One threonine, set in a helix of a putative restriction endonuclease domain-containing protein from Cyanophyceae, had an asparagine, an isoleucine and a phenylalanine gathered around it. That protein was the target, and those side chains belonged to the starting binder, a 113-residue nanobody. Every structure and binding outcome described here was predicted from models of the two proteins together, and none was measured.

Target sequence: MIIQSVLGNNLIDFDEFINWYPENSDFHYELHNGVITKMPKQRGKYSQIAGFLMTELSFEIKRLGLPYFIPKDCIIKTDDLSGYEPDVIILNRENLENEPRWERESTIILCQSIKLVIEVVSSNWSDDYALKLDVYETLGISEYWIVDYLGLGGRKFIGYPKQPTLTIYTFENGDYQPRQFRKNETIKSPTFPQLTLNTEIIFRGK

Starting nanobody: QVQLQESGGGLVQAGGSLRLSCAASGNEKGFNSMGWYRQAPGKEREFVAAITIFGTTAYADSVKGRFTISRDNAKNTVYLQMNSLKPEDTAVYYCASANLGYWGQGTQVTVSS

Co-folded model of the target and the binder:
């Protein structure tokens, strides 16, 4: 959803977006190339999958004693005209002292602070999904999951016949390298090499 | 494989300036997020400054207002302009690719009082 008409015709930079962001909003917003975009309210299954992943990954972090955590809310400032609010993000606690916008604005700008980004696919998969993949690859974010629990992605992303698919992109030698998991396969995460989750459990959100 | 080469270090009096350069070669596609770090004798390595491929910067509090990081993407080079240098800035300065874990060999900066 686009809010451009409410704010006039001018492109909004990231600082204006953060100053505009309502403190008590029931909605989440992103900045897409200078245009404030209202994100759809999460549906129950979508929210259940995101919550399940937050829980399971937090247990793995604690089990391994890693200096990571999953914030409730976080914005990635990608450039002067763009910022995204991922469904799940894993941060390195040790890098936060170097993040100049973390304390006041819950905002991350350095890819070394980010261990993992997860997006759960919604009804608007084609535009936000393709844009975010390209931006995260360009920034060099180490690991990116696309959780397509309904098989909504285009054939170039999830193949044919379409089915629920979890794709893990790993940043290697300047490019994302995809690995795909379906049905009851156990996922393979370079960030969590001992993780034993399978896609069936993830897609159920339990 | 990315290789990083620092240059521009040296001996300078307090209040002086130096400009460090970090040239990347081997795989320019992985030259997306670059930073400067420093390590003084007997101390842990600390963050100095970083810059993304889109030009967004971050600085350690100890260098804000004195140091400026910049990049020239056509040359695959990142710069650190260091002004108003203090003896506390004495260290080996390393450039690094934060997203790929590559480090240069370091360049010595010595600030005399």
């Amino acid at each position: 959803m686009i809010i451009q008409s409410v704010l006039g015709n001018n492109l909004i930079d990231f600082d204006e977006f953060i100053n505009w962001y309502p403190e008590n909003s029931d909605f989440h917003y992103e900045l897409h190339n200078g245009v404030i975009t209202k994100m759809p309210k999460q549906r129950g299954k979508y929210s259940q999958i995101a919550g399940f992943l937050m829980t399971e990954l937090s247990f793995e972090i604690k089990r391994l004693g890693l200096p990571y955590f999953i914030p409730k809310d976080c914005i990635i400032k990608t450039d002067d005209l763009s910022g995204y609010e991922p469904d799940v993000i894993i941060l390195n606690r040790e890098n936060l002292e170097n993040e100049p916008r973390w304390e006041r604005e819950s905002t991350i700008i350095l890819c070394q602070s980010i261990k993992l980004v997860i997006e759960v696919v919604s009804s608007n998969w084609s535009d936000d999904y393709a844009l975010k993949l390209d931006v995260y690859e360009t920034l060099g974010i180490s690991e990116y999951w696309i959780v397509d629990y309904l098989g909504l992605g285009g054939r170039k992303f999830i193949g044919y016949p379409k089915q629920p698919t979890l794709t893990i992109y790993t940043f290697e030698n300047g490019d994302y390298q995809p690995r795909q998991f379906r049905k009851n396969e156990t996922i393979k995460s370079p960030t969590f090499p001992q993780l034993t989750l399978n896609t069936e459990i993830i897609f159920r959100g339990k | 494989q990315v290789q990083l080469q620092e240059s521009g270090g040296g001996l300078v009096q307090a209040g002086g300036s130096l400009r460090l350069s970090c040239a990347a070669s081997g795989n320019e596609k992985g030259f997306n997020s670059m930073g400067w770090y420093r390590q003084a004798p007997g101390k842990e390595r600390e963050f100095v400054a970083a810059i993304t491929i889109f030009g967004t910067t971050a600085y350690a509090d100890s260098v804000k207002g004195r140091f400026t990081i910049s990049r020239d993407n056509a040359k695959n080079t990142v710069y650190l302009q260091m002004n108003s240098l203090k003896p506390e800035d004495t260290a080996v300065y390393y450039c690094a690719s934060a997203n790929l874990g590559y480090w240069g060999q370091g360049t010595q900066v010595t600030v005399s009082s």

Numbering runs sequentially along each chain, without an antibody scheme, which makes that threonine Thr138. Around it, the nanobody's CDR1 loop reached the target's Asn173 to Asp175, CDR2 stretched from Leu139 to Pro100, and CDR3 lay against Cys111, Gln112 and Phe171. Each design was built on and compared with the best so far, called the reference.

The first design was I53R, in CDR2, where the binder's isoleucine rested against the target's Thr138. With it, the predicted hold on the target loosened sharply. The variant could not be placed with confidence, so its contacts were unknown. A long, charged arginine may have been a poor substitute for a compact nonpolar group against this helix.

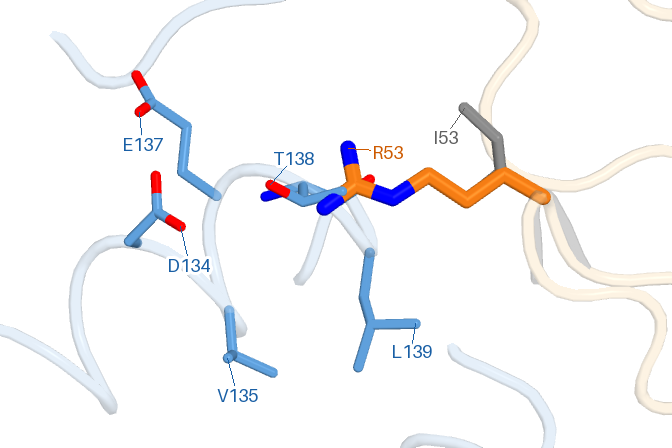
I53R overlaid on the reference pose, with the old side chain in gray, the new one in orange, and target residues including Glu137, Thr138 and Leu139 in blue. These views use one predicted model apiece and draw its polar contacts as dashes; the description keeps to bonds found in a majority of the models.

A58I enlarged a CDR2 alanine that sat against the target's Pro100 and Leu110. The variant showed a loss of predicted affinity and had no reliable pose. Isoleucine suits such nonpolar neighbors chemically, so the likelier problem was a lack of room.

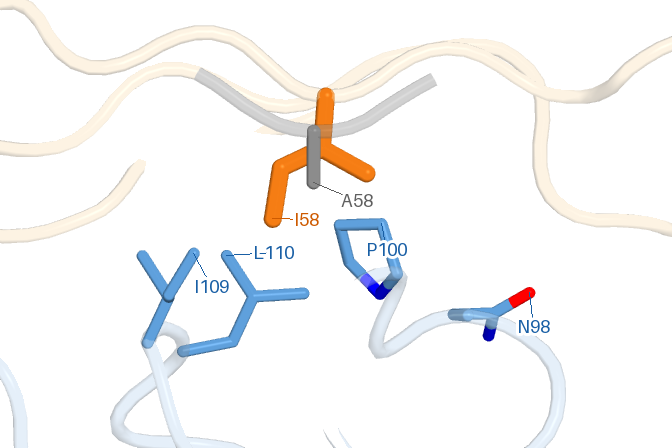
A58I beside target residues Asn98, Pro100, Ile109 and Leu110.

T56S removed a methyl group from the CDR2 threonine that leaned on the target's Ile109. This substitution was expected to raise affinity, and the design became the reference. The serine only grazed the target's Lys77, Asp79 and Ile109, so added contact did not explain the gain. An unbranched polar side chain may simply have fitted this partly charged patch more easily.

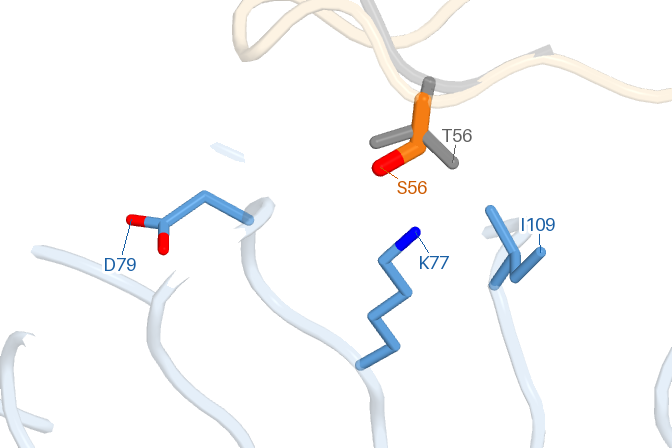
T56S with target residues Lys77, Asp79 and Ile109.

N27S+S33L changed CDR1, where Asn27 hydrogen-bonded to the backbone of the target's Asn173 and Ser33 lightly brushed the target's Cys111 and Leu139. The modeled grip became far weaker, and no dependable complex emerged. Serine may have been too short to keep the hydrogen bond, or leucine too large for its space, but the pair could not be disentangled.

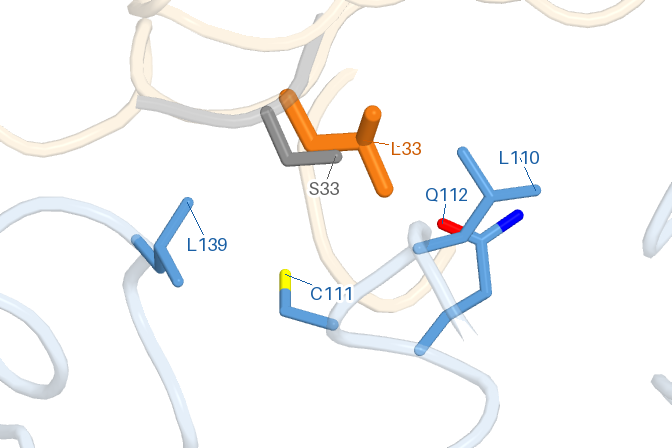
S33L near target residues Leu110, Cys111, Gln112 and Leu139.

N32D+L100Y involved two loops. In CDR1, Asn32 hydrogen-bonded to the target backbone at Glu137 and Thr138 and lay against Thr138 and Leu139, while Leu100 in CDR3 touched the target's Phe171. The result was a large loss of predicted affinity, with no trustworthy pose. Aspartate lacks the amide that lets asparagine donate hydrogen bonds to backbone carbonyls, which offered one explanation, though the bulkier tyrosine could also have contributed.

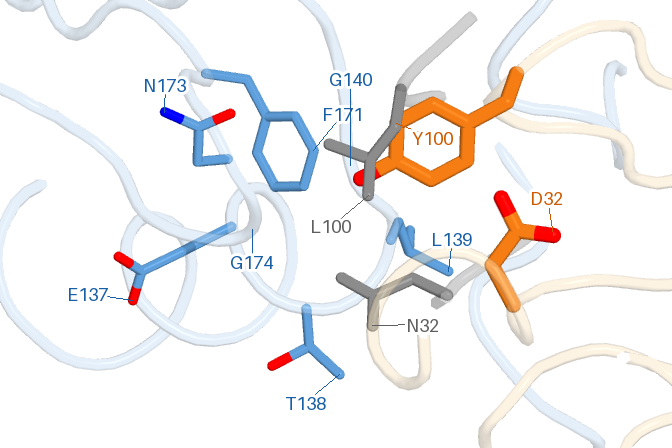
N32D+L100Y with target residues including Glu137, Thr138, Leu139 and Phe171.

I53L+N99Q altered the binder's Ile53, on the target's Thr138, and its CDR3 residue Asn99, which nestled against the target's Cys111, Gly140 and Phe171. Together they were expected to lower affinity greatly, and the binding mode became uncertain. Both substitutions preserved chemical character, suggesting that shape or length mattered at one position or both.

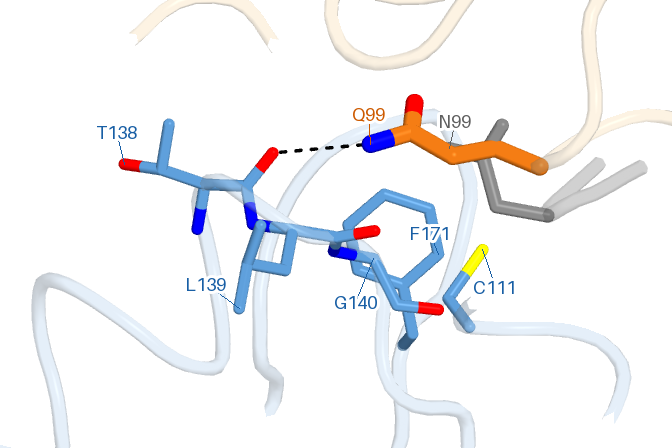
N99Q among target residues including Cys111, Gly140 and Phe171.

N32Y put an aromatic ring in place of the CDR1 amide that bonded to the target backbone at Glu137 and Thr138. The computed hold slackened severely, leaving no credible pose. Because this substitution stood alone, it pointed directly to position 32, where tyrosine probably could neither fit nor reproduce the hydrogen bonds.

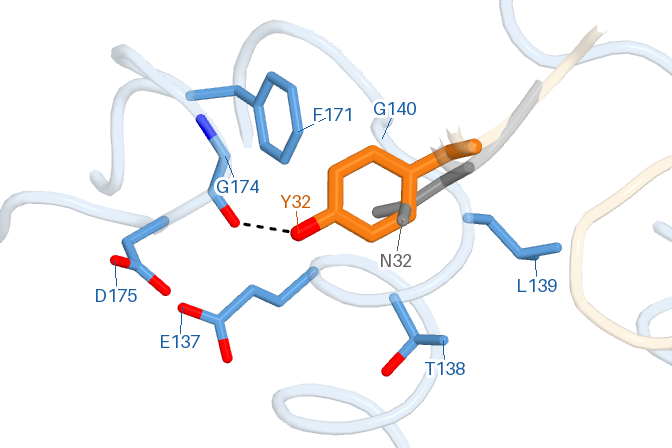
N32Y beside target residues including Glu137, Thr138, Leu139 and Gly140.

G30K+A58D introduced charges at the binder's Gly30, a CDR1 residue just within reach of the target's Gly174, and at its Ala58, against the target's Pro100 and Leu110. Predicted affinity fell steeply, and the model gave no clear placement. Burying a carboxylate against proline and leucine would be costly, although the lysine's share of the loss remained unknown.

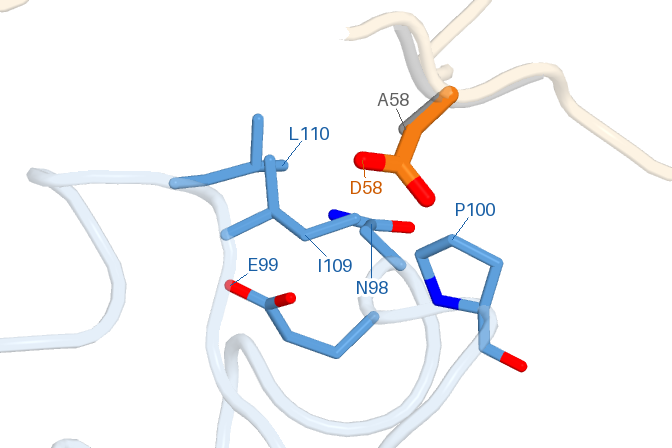
A58D overlaid on the reference pose, near target residues including Glu99, Pro100 and Leu110.

F54R replaced the CDR2 ring that lay across the target's Asp79, Thr138 and Leu139. It was expected to cut affinity heavily. With no convincing pose, there was no evidence of a salt bridge to Asp79. The flat aromatic surface was probably worth more here than a complementary charge.

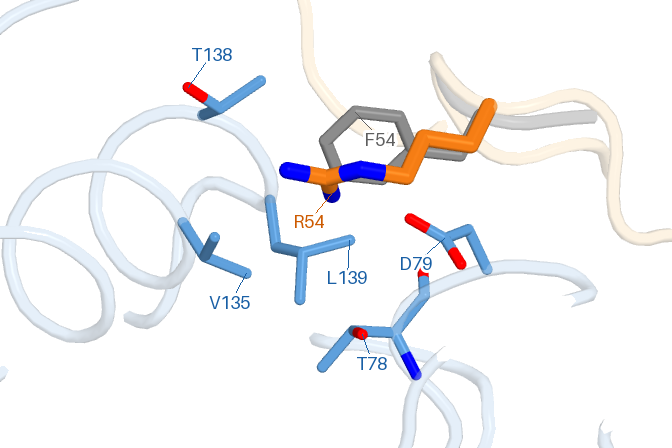
F54R overlaid on the reference pose, with target residues including Asp79, Thr138 and Leu139.

G30L+F54Y added a hydroxyl to that same ring and gave a side chain to the binder's Gly30, beside the target's Gly174. The predicted hold tightened, and both substitutions joined T56S in the reference. Leu30 now rested on the target's Asn173, while Tyr54 kept the ring's contacts with Asp79, Thr138 and Leu139. Elsewhere, framework residue Phe47 gained contact with the target's Leu110, and the binder's Ile53 came away from Thr138. The new leucine contact was a plausible source of the gain, but this design could not assign the credit.

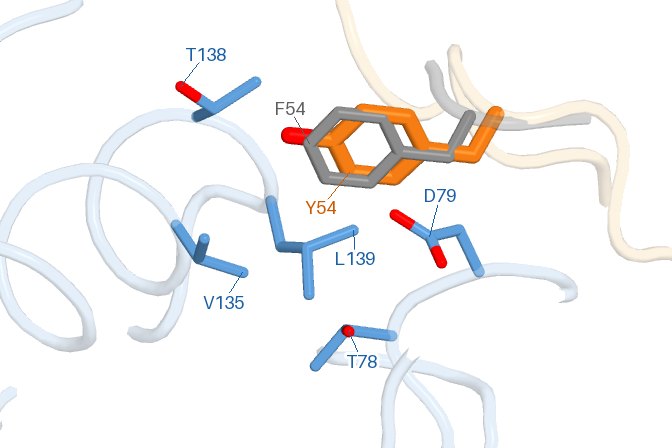
F54Y with target residues including Thr78, Asp79, Thr138 and Leu139.

L30T exchanged that leucine, lying on the target's Asn173, for a smaller, more polar residue. This variant lost predicted affinity. Thr30 only skimmed the target's Phe171, Asn173 and Gly174, and a new hydrogen bond from the binder's Tyr102 to Asn173 did not make up the difference. Leucine's longer reach seemed useful, and it stayed.

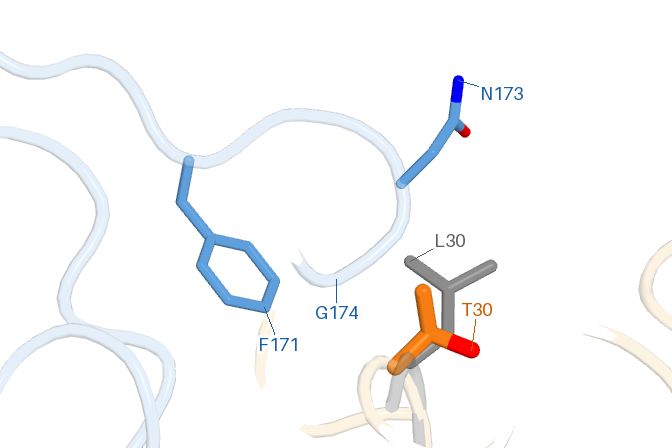
L30T beside target residues Phe171, Asn173 and Gly174.

T52M lengthened a CDR2 residue that touched the target's Leu139. It was expected to leave affinity roughly intact and was not carried forward. Methionine reached the target's Leu110 and Cys111 instead. In CDR1, Asn27 gained contact with the target's Gly174 and a hydrogen bond to Asp175, and Lys29 formed a salt bridge with the target's Glu137. Meanwhile the binder's Phe47 left Leu110 and its Tyr54 left Thr138, so gains and losses may have canceled.

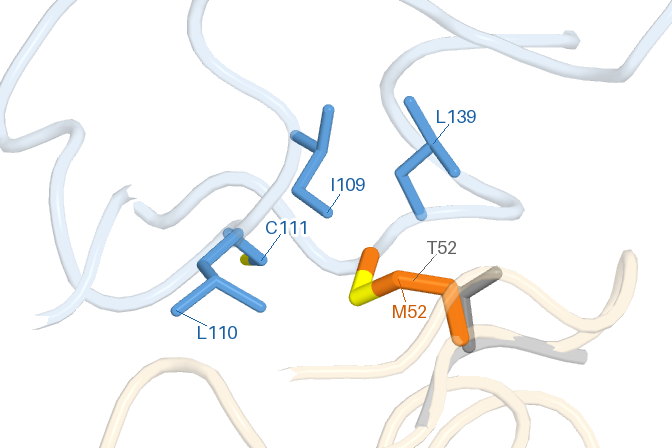
T52M among target residues Ile109, Leu110, Cys111 and Leu139.

N32Y+A58N replaced the binder's Asn32, bonded to the backbone of the target's Thr138, and its Ala58, still against the target's Pro100 and Leu110. The modeled hold loosened drastically, and the complex could not be reliably predicted. N32Y had done similar damage alone, so this said little about asparagine at position 58.

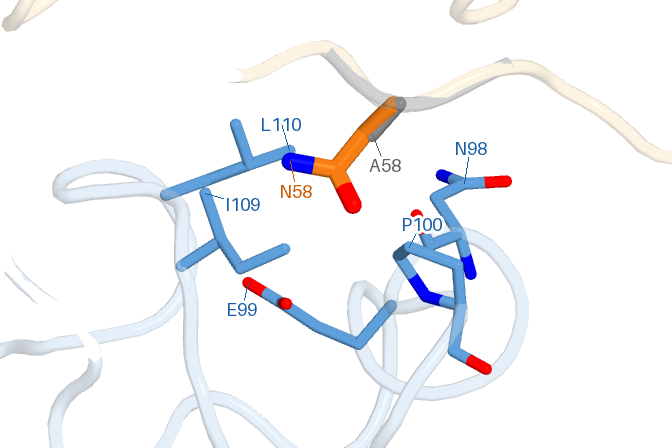
A58N overlaid on the reference pose, near target residues including Asn98, Pro100 and Leu110.

A98G stripped the methyl group from a CDR3 alanine that by then made only glancing contact with the target's Cys111 and Gln112. The variant gained predicted affinity and became the reference. Glycine touched the same residues just as lightly, so the contacts offered no explanation. Extra backbone freedom may have helped the loop settle.

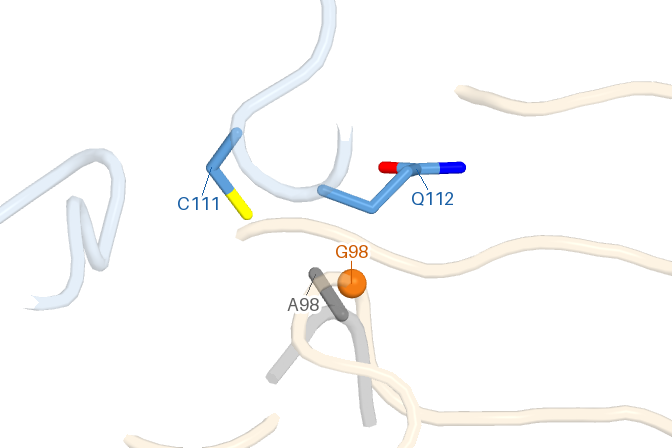
A98G next to target residues Cys111 and Gln112.

Y54N+S56V changed two CDR2 residues. Tyr54 covered the target's Thr78, Asp79, Thr138 and Leu139, while Ser56 sat at the fringe of the target's Lys77 to Asp79 and Ile109. The pair was expected to lower affinity. Asn54 hydrogen-bonded to the Thr78 backbone and touched Asp79 but no longer reached the helix, and Val56 pressed against Lys77, Asp79 and Ile109. The binder also lost Ser33's hydrogen bond and Thr52's contact with the target's Leu139, along with Ala50's contact with the target's Leu110. Losing the ring was a likely cause, though valine also restored the branching that threonine had had at position 56.

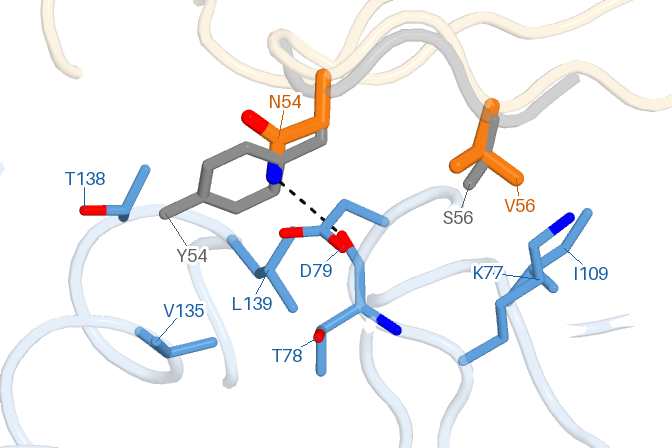
Y54N+S56V with target residues including Lys77, Thr78, Asp79, Ile109 and Leu139.

S56N+L100N placed asparagines at that loosely engaged Ser56 and at CDR3's Leu100, which no longer had a consistent partner on the target. The predicted hold strengthened, making this the new reference. Asn56 hydrogen-bonded to the target's Lys77 and the backbone of Thr78 while resting on Ile109, whereas Asn100 found no lasting contact. The binder's Asn99 gained contact with the target's Phe171, though its Phe47 lost Leu110 and its Tyr54 lost Thr138. The new hydrogen bonds were the most visible explanation, but neither substitution was tested alone.

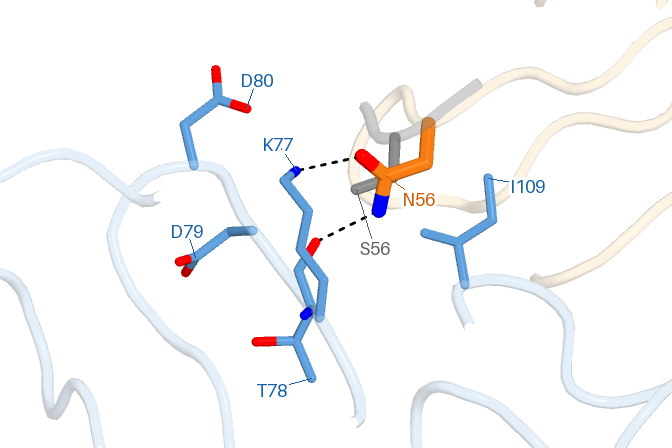
S56N with target residues including Lys77, Thr78, Asp79 and Ile109.

That design was the best overall. It differed from the start by G30L+F54Y+T56N+A98G+L100N, had a confidently modeled interface, and was predicted to bind far better than the starting nanobody.

Final sequence: QVQLQESGGGLVQAGGSLRLSCAASGNEKLFNSMGWYRQAPGKEREFVAAITIYGNTAYADSVKGRFTISRDNAKNTVYLQMNSLKPEDTAVYYCASGNNGYWGQGTQVTVSS

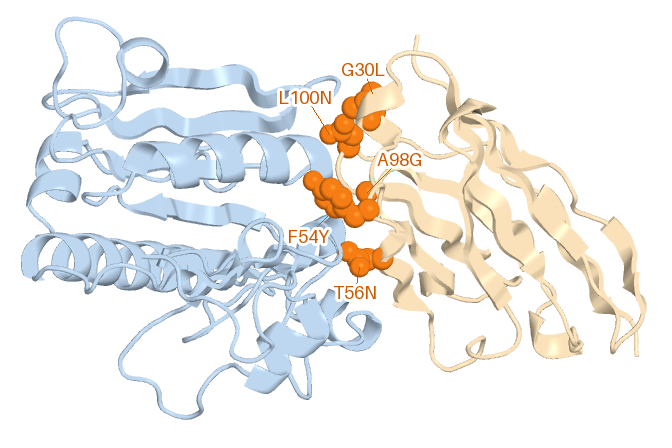
The whole final complex, with the target in pale blue, the binder in pale orange, and side chains that differ from the start as orange spheres.

The predictions favored a binder that held the target's Thr138 and Leu139 with both hydrogen bonds and packing. The binder's Asn32 and Ser33 bonded to the backbone there, while its Thr52 and an aromatic ring at position 54 covered Leu139. Near the target's Lys77 and Thr78, the better designs had an unbranched polar residue at binder position 56, with asparagine long enough to form hydrogen bonds. Along the target's Asn173 to Asp175 loop, leucine was preferred to threonine at binder position 30, alongside a backbone hydrogen bond from Asn27 and a salt bridge from Lys29. Small residues did best at binder positions 58 and 98, alanine and glycine respectively, and the binder's Asn99 supplied the contact with the target's Phe171.

The clearest things to avoid in the binder, by these predictions, were tyrosine at position 32, arginine at 53 or 54, and the bulk of isoleucine at 58. Aspartate at 32 or 58, leucine at 33 and glutamine at 99 also appeared in designs with much weaker predicted binding, but only alongside another substitution, so the case against them was less certain.